Interviewer: The target is FabZ, a bacterial 3-hydroxyacyl-[acyl-carrier-protein] dehydratase, with this sequence: MDVQLPIEAKDIQKLIPHRYPFLQLDRITAFEPMKTLTAIKNVSINEPQFQGHFPDLPVMPGVLIIEAMAQACGTLAILSEGGRKENEFFFFAGIDEARFKRQVIPGDQLVFEVELLTSRRGIGKFNAVAKVDGQVAVEAIIMCAKRVV

The starting design is a 69-residue minibinder: HRSYADINLDGMSVEDALIIALQFIHAYMIDRSEETKEEIKRFLERIEKHFPDEEEVQFLRMFKRYFLQ

A model of the two together, with the target as the first chain:
Amino acid sequence: MDVQLPIEAKDIQKLIPHRYPFLQLDRITAFEPMKTLTAIKNVSINEPQFQGHFPDLPVMPGVLIIEAMAQACGTLAILSEGGRKENEFFFFAGIDEARFKRQVIPGDQLVFEVELLTSRRGIGKFNAVAKVDGQVAVEAIIMCAKRVV
Amino acid sequence: HRSYADINLDGMSVEDALIIALQFIHAYMIDRSEETKEEIKRFLERIEKHFPDEEEVQFLRMFKRYFLQ
């Protein structure tokens, strides 16, 4: 399958249902079908989570980094199947072995590197890593389930 | 969908509770019903009460405001 890289945010919206302010992926920069995907997110001071996390110390919530990693996993799955099918939905089905190694702050660029480990009957298991400046900030095993409604 | 009222927070880390909350928010993105939104808000409030001293709880106020509108 031929994919034109990079995939910009407007075209990511054609692949996954996430929208403002929940959509975290700015660009898909690399893709190998059924194997790997790389995406980026620029972390900016004006994002809504920083109003509450934390008023005098802006830190990207770890849970939103996990969410972004899951969005990247879902995108890898969708692109590997040749694009989104009508009425298909991904559930973030689970997470294992999550580790939070570094704080992420406004001005950082998160690079998500996700790898498909297994895929069976619409359930994908992924190794997922989020990096800043080449250093791991978050890593986890993520499970996504696809459903057709 | 699992019922949010049935989730027992006893013995659960705040991180695990937030991960469950993400799973329910993904359900809301598909369902978009007011009922599902209110159930997730109630679950987040239970997390706030159960983990009152955790740093992540401050995030939950903004999470409800921006992700569940």

How does it sit on the target?

Designer: It has no position there that can be trusted. All the structures and binding changes we discuss are computational predictions, not observations. Each round is compared with the best design so far, called the reference.

Interviewer: We begin with L22W/Q58W/M62H. Is this variant expected to keep, gain or lose binding?

Designer: It is likely to lose binding. It puts a tryptophan in the binder's first helix, and a tryptophan and a histidine in its third. Neither version has a reliable placement, so contacts can't explain the loss. The starting design remains the reference.

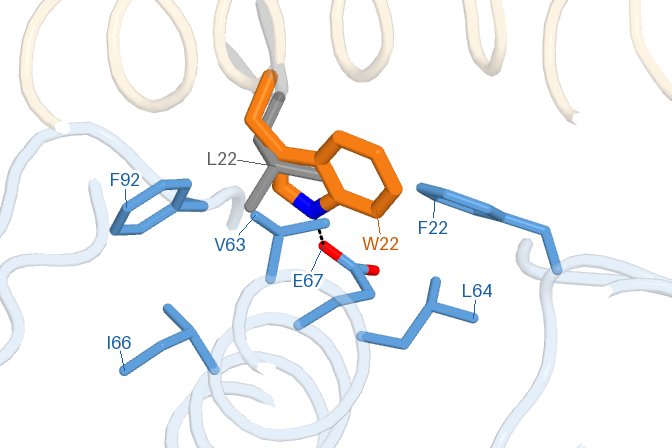
L22W near target F22, V63, L64 and F92; in all close-ups, old side chains are gray, new ones orange and target residues blue. Only one of the repeated predictions is pictured each time, with dashes for its possible hydrogen bonds; the description keeps to bonds found in a majority of the models.

Interviewer: Is the A27L variant predicted to bind more strongly than the reference?

Designer: No, about equally, and it isn't kept. This first-helix side chain grows larger, but the binder's position is still uncertain, so we learn little about the space around it.

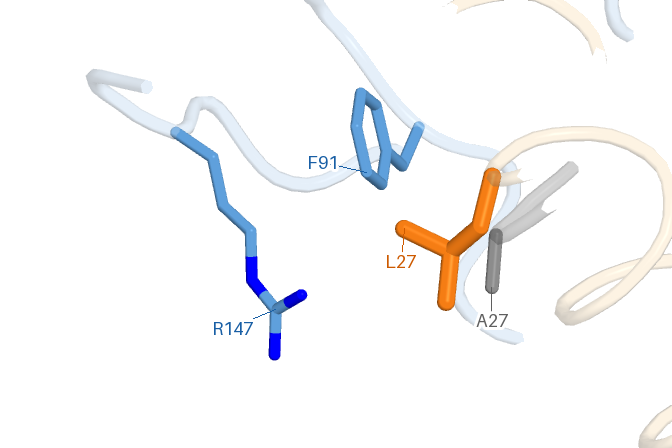
A27L with target F91 and R147.

Interviewer: Is H26D expected to make binding worse?

Designer: No, far better, and it becomes the reference. The binder now has a credible position. D26, on its first helix, hydrogen-bonds to target H18 and to the backbone of target F92, and lies against F22 and E67. A short carboxylate is a good hydrogen-bond acceptor, so I infer that it anchors the helix in a way histidine could not. The gain comes despite the like charge of target E67 nearby.

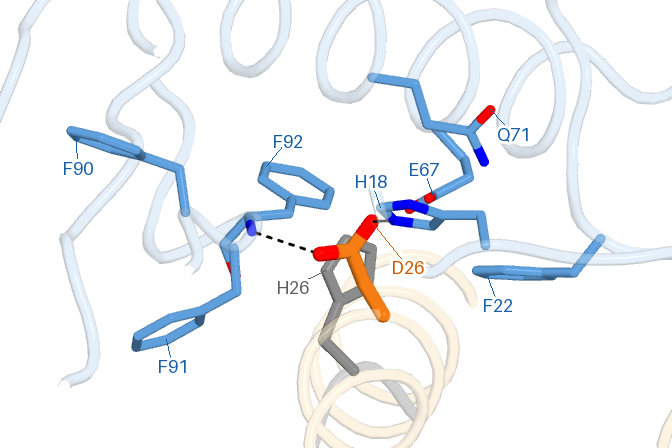
H26D among target H18, F22, E67 and F92.

Interviewer: Is L22F predicted to be a gain-of-affinity replacement?

Designer: No, it reduces modelled affinity sharply, so leucine stays. The leucine, in the first helix, rests against target F22 and V63. The new ring keeps V63 and reaches L64 but loses target F22. Binder D26 also loses that residue, and binder Y66 loses target P21. A rigid ring may be too bulky here, disturbing the fit around it.

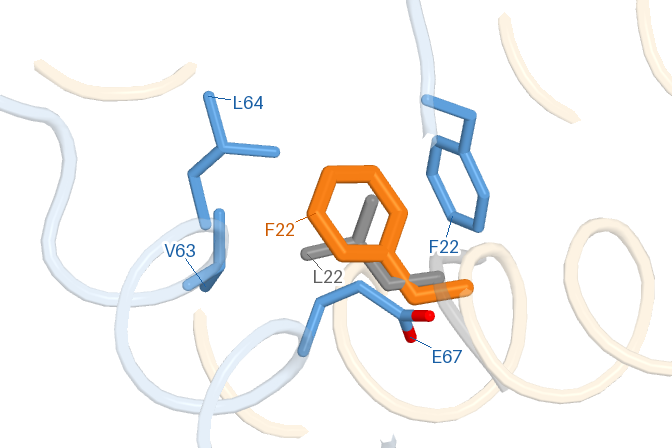
L22F with target F22, V63, L64 and E67.

Interviewer: How does Q23M alter predicted recognition of the target?

Designer: Recognition improves, and M23 joins D26 in the reference. The glutamine, also in the first helix, touches target F92 and hydrogen-bonds to the backbone of A93. Methionine gives up that bond and lies along the target strand at F92, A93 and G94, while binder F67 gains contact with target P21. Covering this strand with a flexible nonpolar chain seems to be worth more than the hydrogen bond.

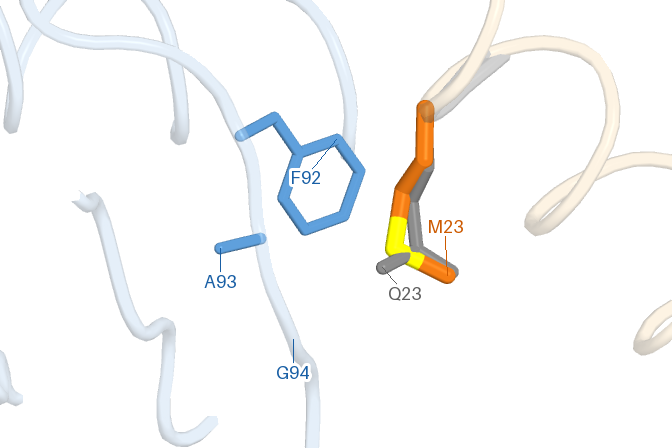
Q23M beside target F92, A93 and G94.

Interviewer: Is it correct that I19A outperforms the reference in predicted binding?

Designer: No, it underperforms badly and is dropped. From the first helix, isoleucine spans target V63, F92 and I95. Alanine keeps the latter two but cannot reach V63. A few contacts appear elsewhere, yet binder L22 and D26 both lose target F22, and D26 loses E67. The larger side chain probably fills a hydrophobic patch and helps seat the helix.

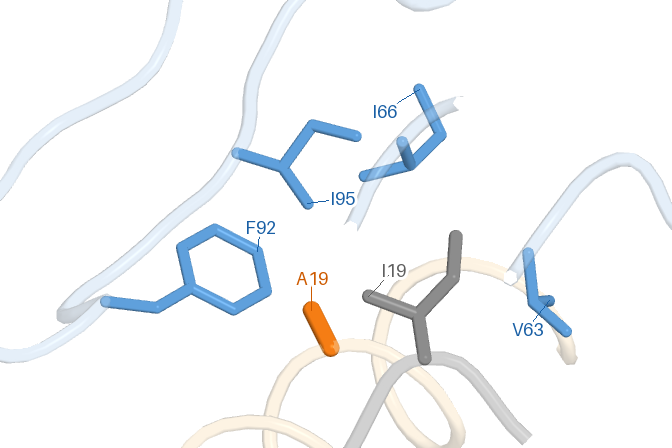
I19A with target V63, F92 and I95.

Interviewer: Should we expect A27I/E55F/E56L to keep, gain or lose binding?

Designer: It is likely to lose binding, so none of these is kept. Binder I27 meets target F91, as alanine does. In the third helix, F55 meets target F54, as glutamate does, while L56 loses the old glutamate's faint contact with H53 and F54. The added hydrophobic bulk finds no new partners at these positions, and D26 loses target F22 and E67. I can't assign the loss to any one replacement.

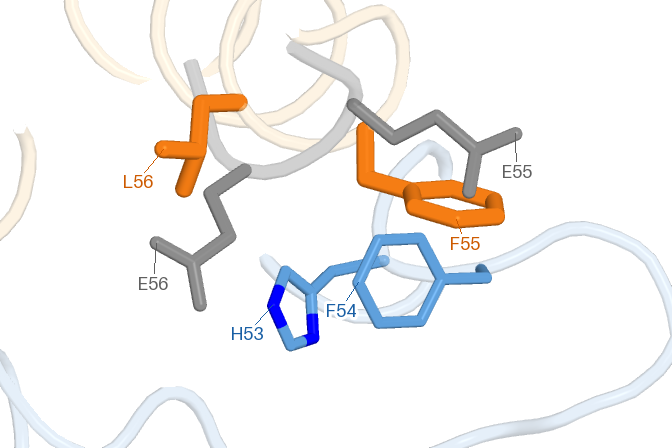
E55F/E56L near target H53 and F54.

Interviewer: Is D26W/A27F/Y66K a stronger binder in the predictions?

Designer: No, much weaker, and the reference stands. Tryptophan touches more of the target, including A70, Q71 and F90, and hydrogen-bonds to the F90 backbone, but the aspartate's bonds to H18 and F92 are gone. Binder F27 trades target F91 for R147, which binder I30 loses. In the third helix, K66 only grazes target Q51, whereas tyrosine bonds to it and lies against P21 and P48. Given what D26 brought earlier, I suspect its removal matters, though this round doesn't isolate it.

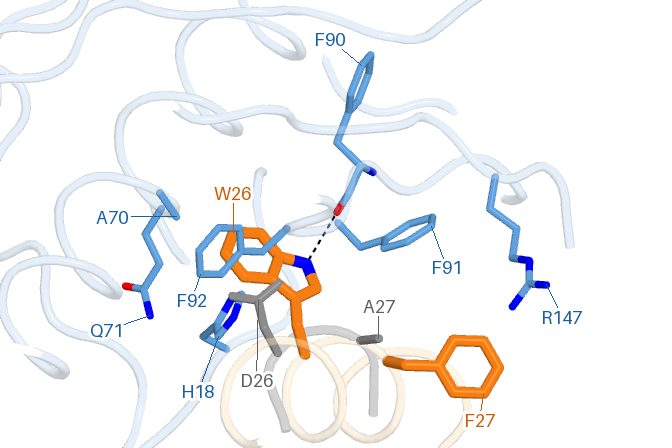
D26W/A27F with target H18, F90, F91, F92 and R147.

Interviewer: Is the D31L variant expected to bind worse?

Designer: Yes, far worse, so aspartate stays. It sits at the end of the first helix and just brushes target R147. Leucine contacts target F91 instead, and the preceding residues lose partners: binder D26 loses E67, M29 loses P17 and I30 loses R147. Despite gains elsewhere, this end of the helix seems to sit less well. Removing a negative charge near the arginine may contribute, though no salt bridge is predicted.

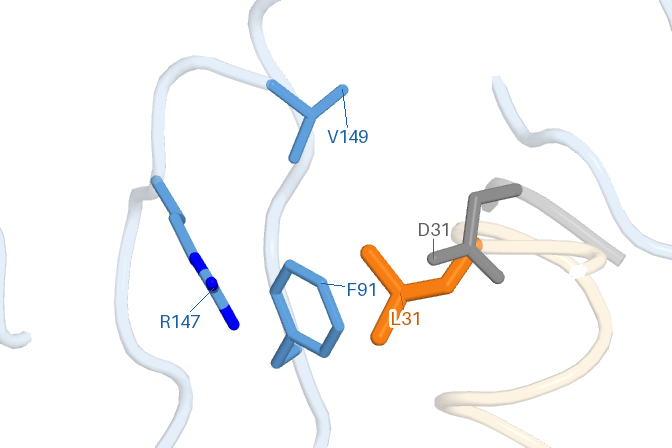
D31L near target F91, R147 and V149.

Interviewer: Does E55I raise computed affinity?

Designer: No, it lowers it and is set aside. Both side chains touch target F54 from the third helix, so the contacts don't explain the result. Glutamate may simply suit a partly exposed helical position better than a branched hydrophobic residue does.

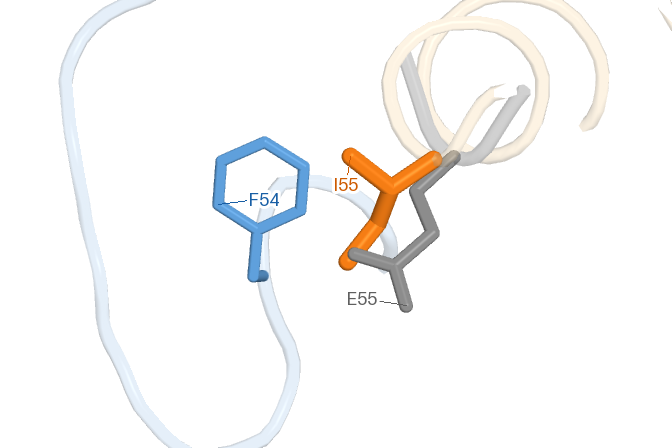
E55I beside target F54.

Interviewer: What does L22M/E56D/F67L do to modelled recognition?

Designer: It improves it, and all three enter the reference. Binder M22 keeps target V63 and exchanges F22 for E67. D56 skims target H53 and F54 just as glutamate did. L67, in the third helix, keeps target P21 but gives up F22. Elsewhere, binder E15 gains target F100, D26 gains F91 and M62 gains P21. Methionine may adapt where phenylalanine's ring could not, but the credit belongs to the three replacements together.

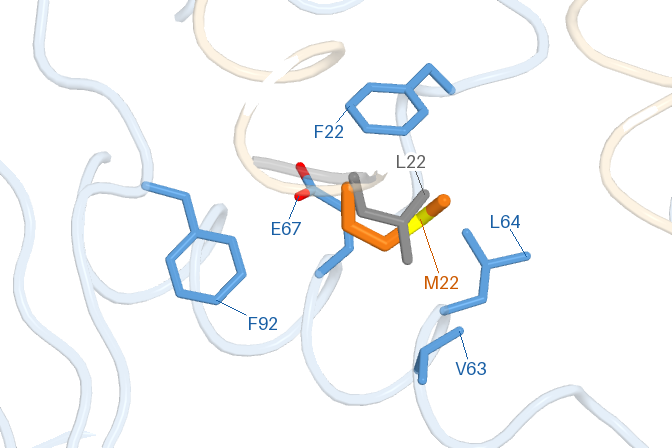
L22M with target F22, V63, L64, E67 and F92.

Interviewer: Would it be correct to say D53N is predicted to outperform this reference?

Designer: No, it is on par and isn't adopted. Position 53 lies in a binder loop, and neither side chain makes lasting contact with the target. That probably explains why removing the charge matters so little.

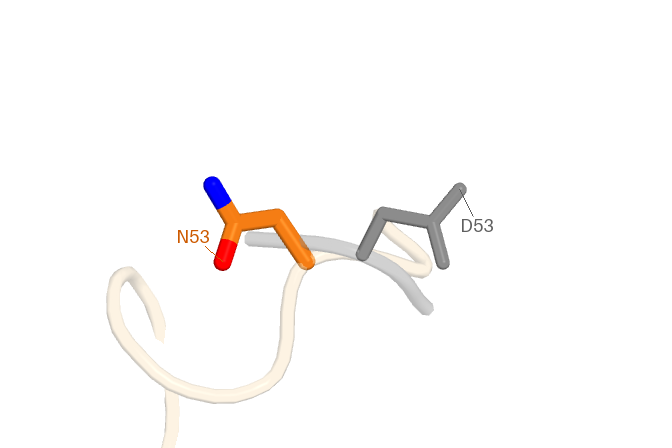
D53N, with no target residue near enough to be drawn.

Interviewer: Is E15F likely to keep, gain or lose binding?

Designer: It is likely to keep it, and the reference retains glutamate. Early in the first helix, glutamate lies against target F100. Phenylalanine holds that contact and adds V63, while binder I19, M22 and M23 pick up target I66, F92 and A93, respectively. The ring seems to fit, but the contacts don't tell us why the extra packing brings no benefit.

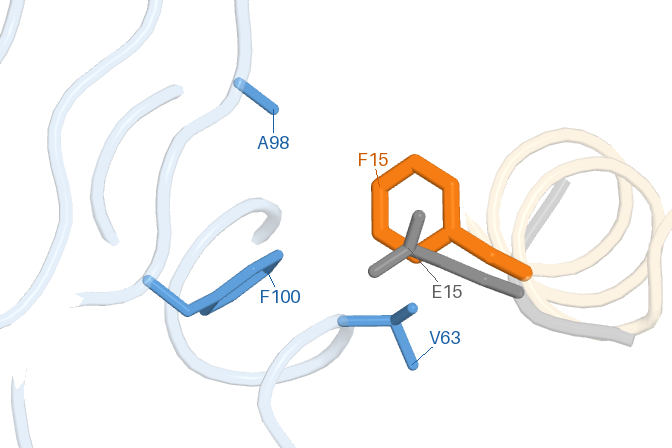
E15F with target V63, A98 and F100.

Interviewer: D31L comes up again, now on the reference containing M22, D56 and L67. Is it predicted to bind more strongly?

Designer: No, more weakly, and again it is dropped. Here the aspartate has no steady partner, and leucine reaches target V149. However, binder D26 loses target F91, and I30 once more loses R147. That repeated loss suggests leucine unsettles its neighbour, costing more than its own contact returns.

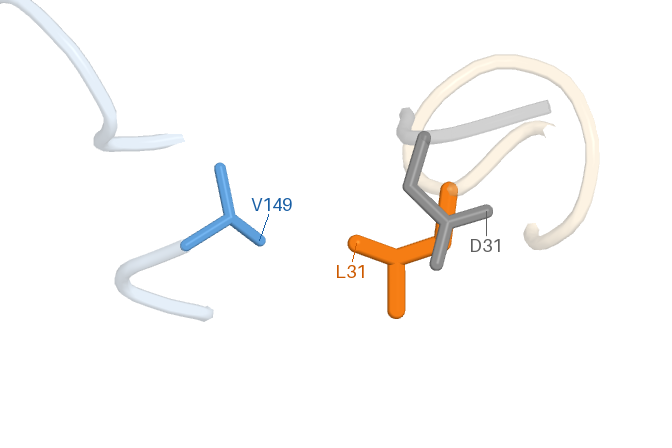
D31L beside target V149.

Interviewer: Is L18D/F63Y/L67I expected to bind the target worse?

Designer: Yes, far worse, and none of it carries forward. In the reference, binder L18 in the first helix meets target V63, while F63 and L67 in the third meet target F22 and P21. The variant can no longer be placed reliably. A charge against valine is a plausible cause, but the added hydroxyl at 63 or the altered branching at 67 could also contribute.

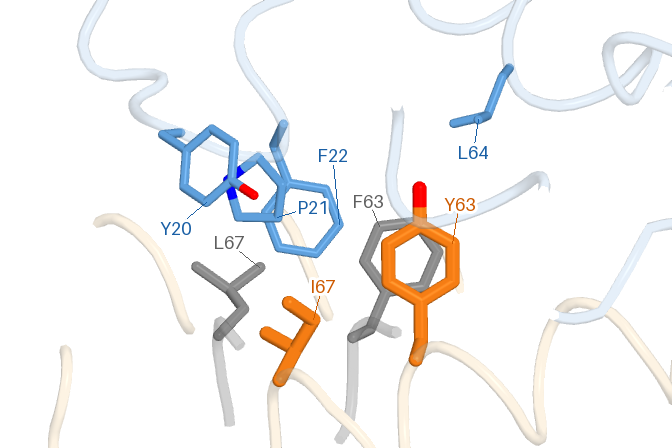
F63Y/L67I near target Y20, P21, F22 and L64.

Interviewer: Is Y66H a gain-of-affinity replacement in the predictions?

Designer: No, computed affinity is about unchanged, so tyrosine stays. The tyrosine contacts target P21 and P48 and hydrogen-bonds to Q51. Histidine keeps only P21, which suggests that the other interactions are dispensable, at least while a ring still rests on that proline.

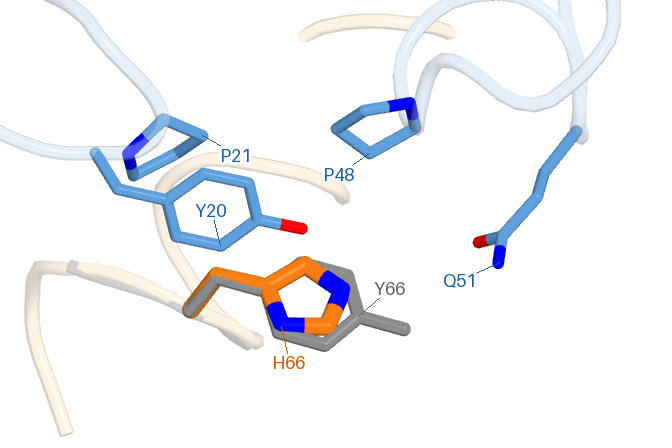
Y66H with target Y20, P21, P48 and Q51.

Interviewer: How does F59A change predicted recognition?

Designer: Recognition worsens, and phenylalanine is retained. From the third helix, its ring reaches target Q49, H53, P61 and V63. Alanine touches only P61, probably leaving a gap where the ring bridged those residues.

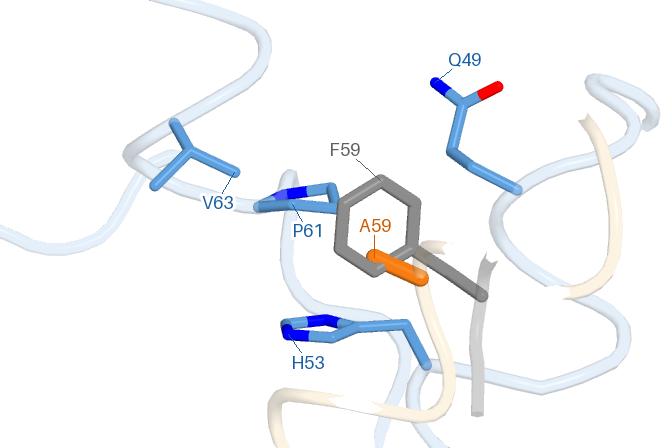
F59A with target Q49, H53, P61 and V63.

Interviewer: Which design comes out best overall?

Designer: The one carrying L22M/Q23M/H26D/E56D/F67L. It is predicted to bind far better than the start, with a confidently modelled interface formed mainly by its first and third helices. Its sequence is: HRSYADINLDGMSVEDALIIAMMFIDAYMIDRSEETKEEIKRFLERIEKHFPDEEDVQFLRMFKRYLLQ

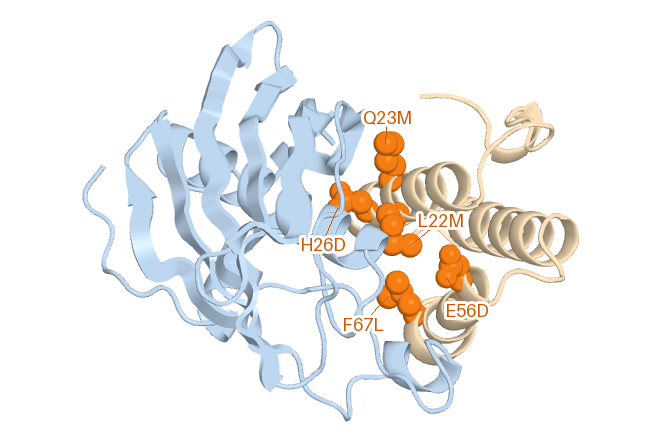
The whole final complex, with the target pale blue, the binder pale orange and side chains that differ from the start as orange spheres.

Interviewer: What does this target want from a binder?

Designer: The predictions favor a polar anchor surrounded by well-fitted hydrophobic side chains. The anchor is aspartate at binder position 26, hydrogen-bonded to target H18 and the F92 backbone. Along the same helix, they favor isoleucine at 19 against target V63, F92 and I95, and methionine at 23 over the strand around G94. Position 22 takes leucine or methionine, and binder L18, M29 and I30 extend the nonpolar face.

On the third helix, they favor a large ring at 59, reaching from target Q49 to V63. Binder M62, F63, Y66 and L67 cover target P21 and F22 between them, with histidine also tolerated at 66. Positions 15 and 53 accept the alternatives tried without gaining from them.

They argue against shrinking 19 or 59 to alanine, putting an aromatic ring at 22, or making 31 or 55 hydrophobic. Removing the anchor or putting a charge at 18 also looks risky, though each comes only alongside other replacements. Extra contacts alone do not improve predicted binding here, especially when neighbouring residues lose theirs.